Q: What surface does this minibinder cover?

A: A mostly helical face of a tetratricopeptide repeat protein from Adineta. All structures and outcomes here are computed, with each change judged from a predicted interface rather than by measurement.

Q: Here is the target: MGNYPKALSSHEKALEIRQQSLPPNHPNLAMSYNNIGLVYENMGNYSKARTFYEYAIQIGEQSLASNHPNLQNYRNNLEDVKNK

And the starting binder: MVDIEDYLRVADEKNEVFRELAKELDSDDDSEEEEEFEFSDGSDDLDRQDQRFTILLQLLKKRKR

Predicted complex (target, then binder):
């Protein structure tokens, strides 16, 4: 079955590395948060998935156009877990 | 103070996890993608990995729903 804890651990390590080298509003950080949220959602932890999707949206709103496909994706992901 | 060795280890670990998850979704779909991963931008392509992960994880969650 899927190894989501391993995926989570590797994404968190990558996030730490990126946080040390990128400004806090860098779009790559938003993508990292969104993927962590997706991992949590696949694990069934919708509360944490929501938290990380919200982080991705906050950063994406600072660095991406309001109609950017990535920002729309993050918002859709948040909507998917808010009903849970 | 990014440690290059740690960066490469994490990138390699993420690639392995990607392959494991892709097999669970659709084993036919990932053969071409494997070679492209190794070929593009050498060892520090975390951004491209993240975009592929987004697509894969989205497909996996749809399957569960």

The first trial is K14M/Q49I. What happens?

A: The pair is expected to help, and enters the working design. In the binder's first helix, M14 keeps lysine's contacts with target S10 and H11 and adds A14, which may suit a nonpolar neighbour. Position 49, in the second helix, has no lasting contact either way, though neither change is tested alone.

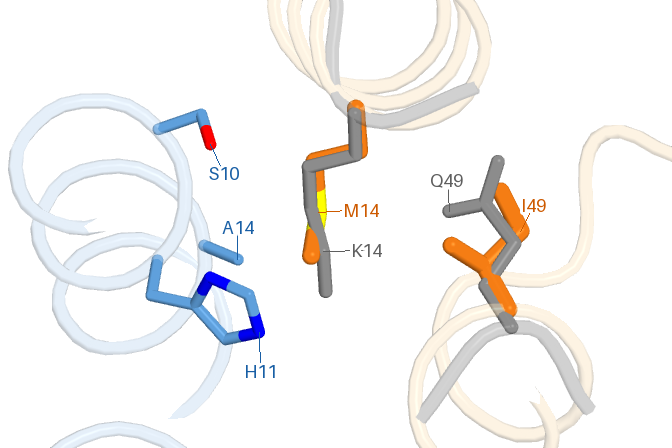
K14M/Q49I by target S10, H11 and A14, with old side chains gray, new ones orange and target residues blue. In every panel, a dashed line is a polar contact in that particular model; the discussion ignores those that don't recur across predictions.

Q: And Q58L/K61H, in the second helix?

A: That is expected to hurt, so it is dropped. Both positions lose hydrogen bonds to target N77. Histidine, shorter and mostly neutral, still bonds to target E41 but lacks lysine's salt bridges to E41 and D80.

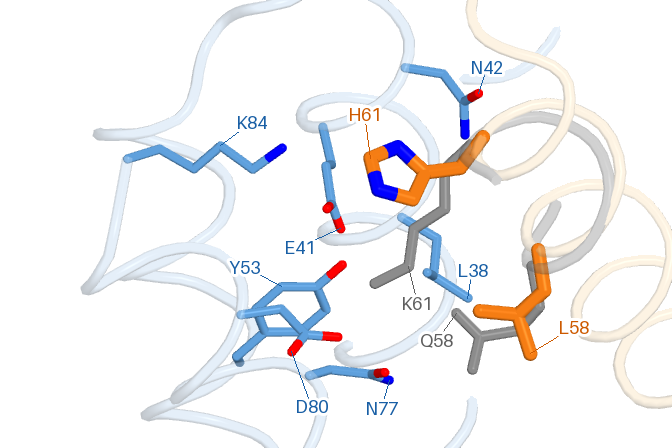
Q58L/K61H by target L38, E41, N77 and D80.

Q: What about L46Y/T54H/L57I?

A: It should hurt badly and is discarded. The original residues meet target A14, R18, N35, L38, V39 and N42. The variant cannot be placed reliably, so its contacts offer no explanation.

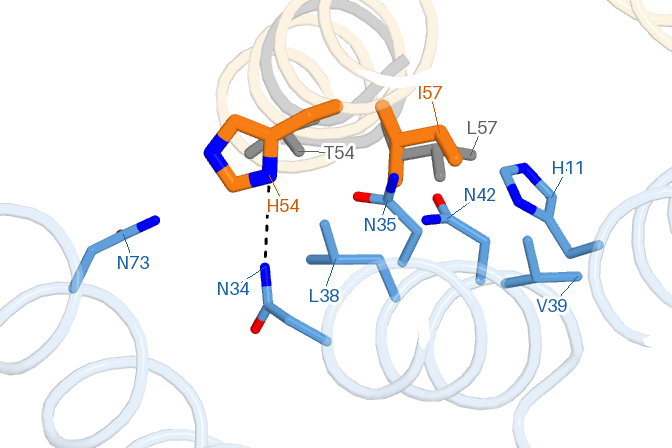
T54H/L57I by target N35, L38, V39 and N42.

Q: How does S43E/Q51E/R65Q fare?

A: It is predicted to help, and all three stay. E51 rests on target M31 as glutamine did, and loop positions 43 and 65 hold no steady contact. Binder E24 gains contact with target M1, but the cause of the improvement is unclear.

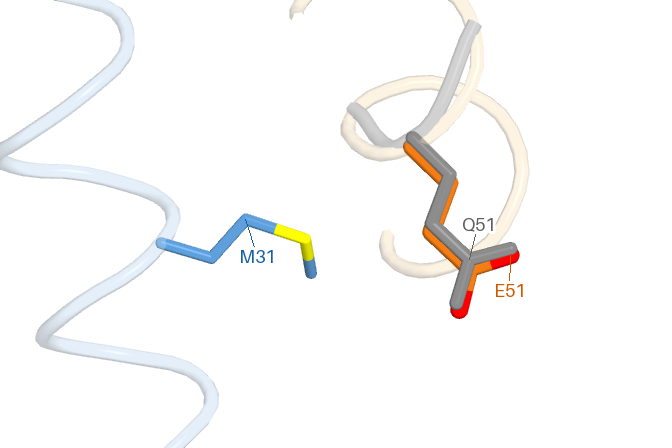
Q51E by target M31.

Q: And L46I/K61P?

A: Expect it to hurt; the working design stands. Position 46 shifts from target I17 to A14. Proline only grazes target N42, giving up lysine's links to E41, N77 and D80, and may also distort the helix.

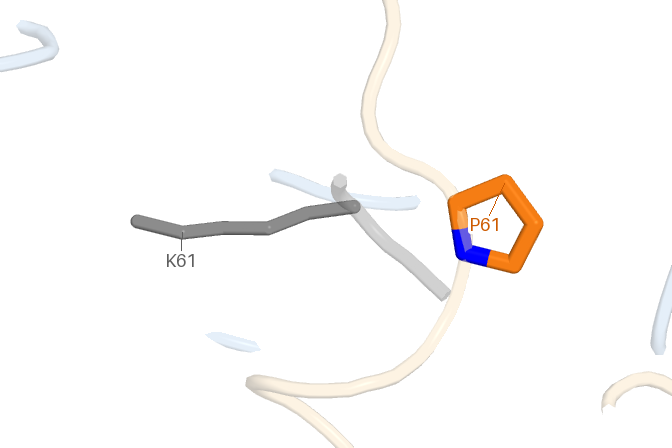
K61P, with the old binder laid onto the new pose.

Q: What does L21F/E51V do?

A: It is expected to hurt greatly and is left behind. V51 still touches target M31, while F21, in the first helix, adds target N3 and A7 to leucine's G2 and Y4. The ring may fit awkwardly, or valine may weaken its helix; the contacts alone don't explain it.

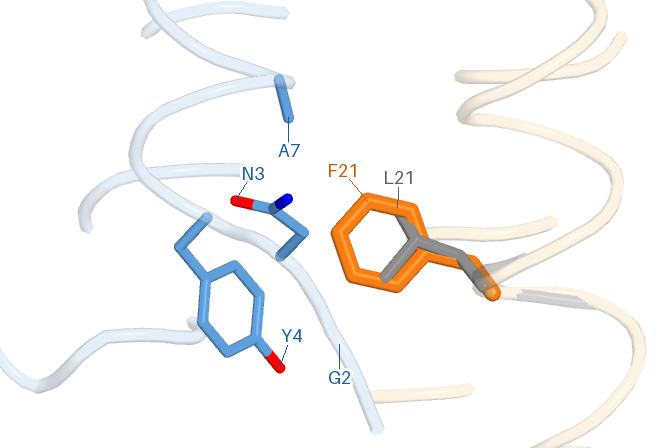
L21F by target G2, N3, Y4 and A7.

Q: And V17S/Q58S?

A: Little difference is predicted, so neither is adopted. S17 trades contact with target K6 for a hydrogen bond to the backbone of A7. S58 loses the bond to target N77, suggesting that bond is dispensable or compensated.

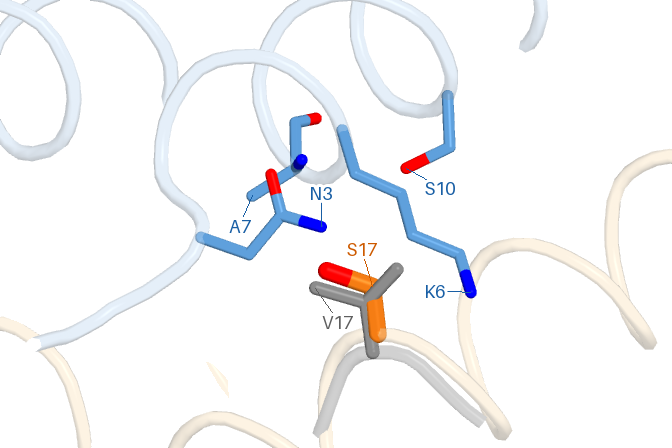
V17S by target K6 and A7.

Q: What of E13R/L46Y?

A: This trial is expected to hurt and is set aside. A salt bridge to target K13 gives way to an arginine near target K6, where the positive charges probably repel. Y46 lies against target A14, I17 and R18, but its own effect is not isolated.

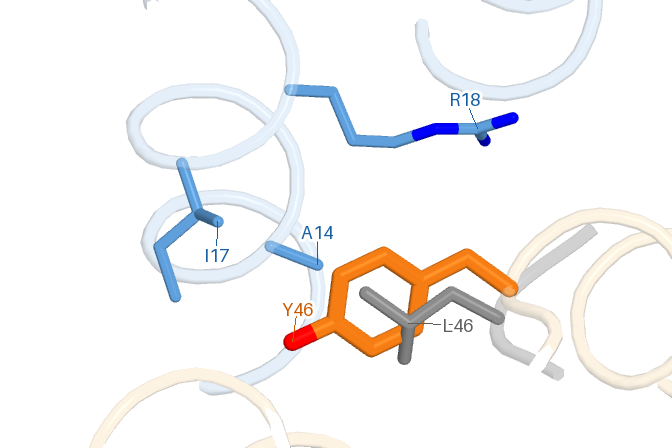
L46Y by target A14, I17 and R18.

Q: How about M14L/E24N/F53I?

A: Together they should hurt severely, and none stays. L14 no longer reaches target A14, and the shorter N24 loses the hydrogen bond to target G2's backbone. I53 still meets target H11. A looser hold by the first helix may contribute.

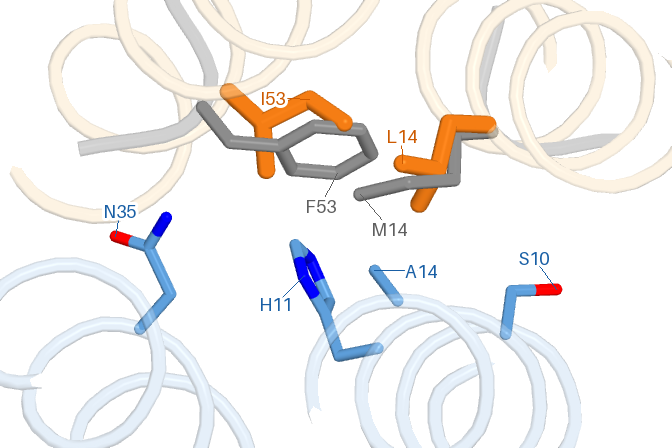
M14L/F53I by target S10, H11 and A14.

Q: And M1S/K64N, near the binder's ends?

A: These are expected to help and join the working design. S1 loses a faint touch on target Q20, and N64 merely brushes target N42, whose backbone lysine had bonded to. Nothing there explains the gain.

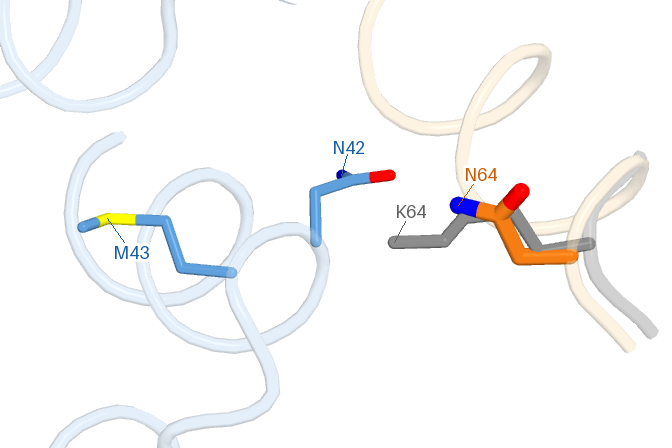
K64N by target N42 and M43.

Q: What comes of E13Y/V17I/F53P?

A: It is predicted to hurt heavily and is rejected. The old residues engage target K6, A7, S10, H11 and K13; the variant has no dependable placement. Proline within the second helix is one plausible cause, and losing E13's charge another.

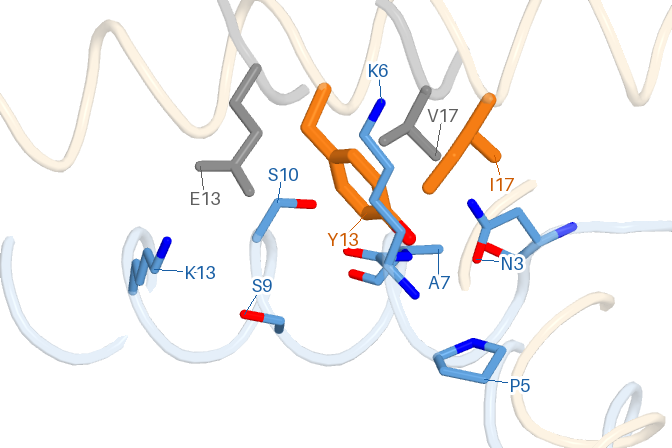
E13Y/V17I laid onto the earlier design's pose, by target K6, A7, S10 and K13.

Q: And D47T/E51D/Q58N?

A: The trio is expected to hurt and goes no further. T47 has a hydrogen bond to target R18 in place of a salt bridge, D51 scarcely reaches target M31, and N58 loses target N77. Shorter reach may matter, though S58 also lost that bond without a net cost.

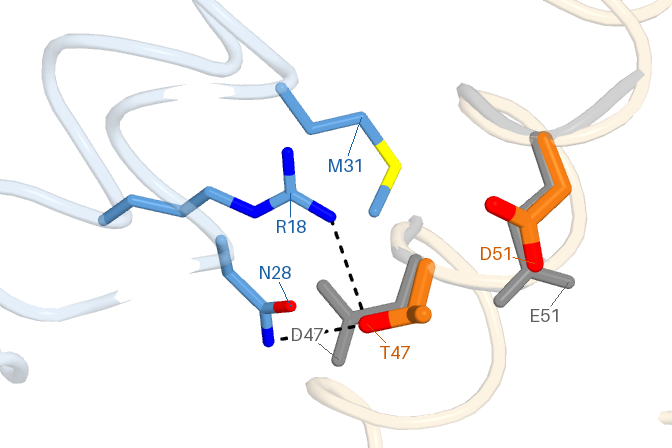
D47T/E51D by target R18, N28 and M31.

Q: What about E13W/E16Q/L60D?

A: Expect these to hurt a great deal; they are not kept. Salt bridges to target K13 and K6 vanish, although tryptophan lies across S9, S10 and K13. D60 hydrogen-bonds to target Y4, but puts a charge where leucine offered a nonpolar surface, which may be costly.

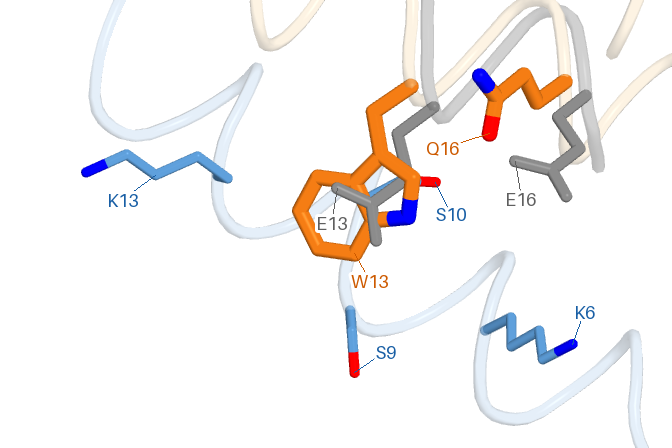
E13W/E16Q by target K6, S9, S10 and K13.

Q: And A22K/E34F/D47E?

A: The prediction is about level, leaving the working design unchanged. Positions 22 and 34 make no stable contact. E47 rests against target N28 and M31 without aspartate's salt bridge to R18, while binder Y7 gains a hydrogen bond to target S21, perhaps compensating.

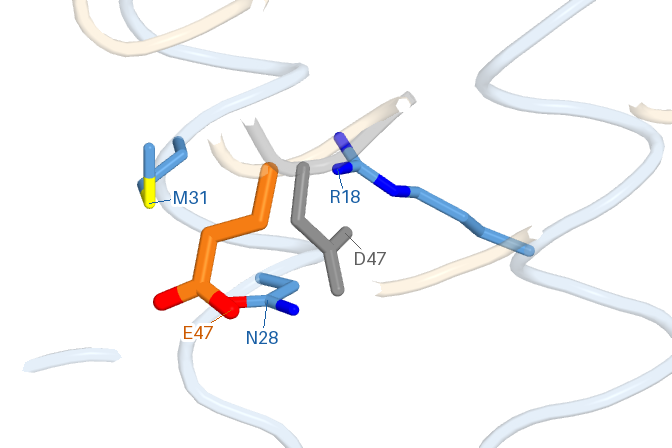
D47E by target R18, N28 and M31.

Q: How does D50E/K61E do?

A: It is expected to hurt and is dropped. E50 preserves aspartate's links to target R18, M31, S32 and N35. E61 loses lysine's salt bridges and brings negative charge beside target E41, making it the likelier cause.

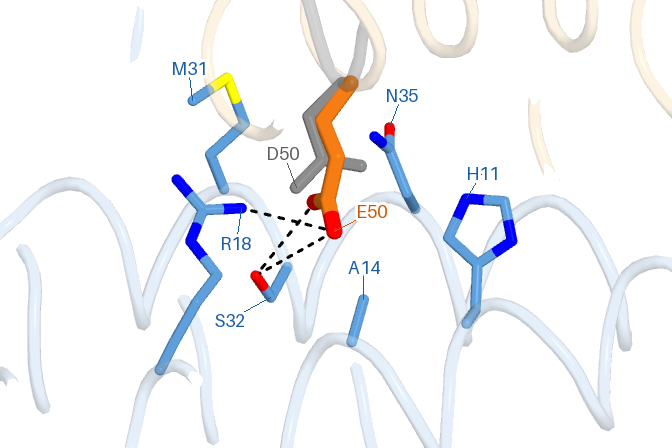
D50E by target R18, M31, S32 and N35.

Q: And E5Q/D47E?

A: It should make no real difference and is not adopted. Position 5 has no regular target partner. E47 touches target M31 and again gives up R18, while binder Y7 again bonds to target S21.

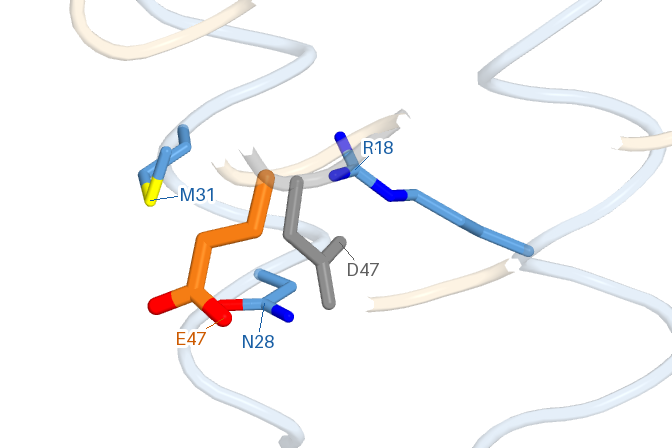
D47E by target R18, N28 and M31.

Q: Which design is best overall?

A: The one carrying K14M/Q49I, S43E/Q51E/R65Q and M1S/K64N, predicted to be far better than the start, with a confidently modelled interface: SVDIEDYLRVADEMNEVFRELAKELDSDDDSEEEEEFEFSDGEDDLDRIDERFTILLQLLKKRNQ

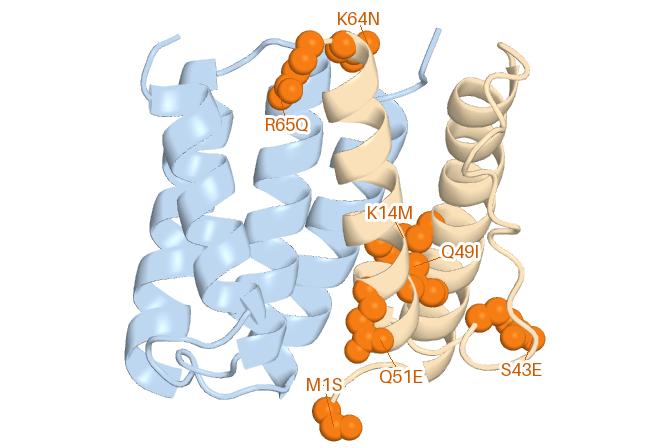
The final complex, target pale blue and binder pale orange, with side chains that differ from the start as orange spheres.

Q: So what does this target want from a binder?

A: Along the first helix, the predictions favor nonpolar V10, M14 and L21 against the target's stretch from G2 to I17. Acidic E13, E16 and E20 pair with target K13 and K6, and E24 reaches the backbone at the target's beginning.

Along the second, they favor an acid at 50 facing target R18, T54 bonding to target N35, and hydrophobic L46, F53, L57 and L60 against target A14, H11, L38 and Y4 respectively. Position 61 appears to need a long, positive side chain for target E41 and D80, since every trial replacing lysine is expected to hurt. Binder positions 17, 47 and 58 show some tolerance.

Because changes come in groups, individual blame remains an inference. Still, the predictions favor avoiding like charges side by side, proline within helices, a charge at binder position 60, and aromatic rings at 13, 21 or 46, even when they touch more of the target.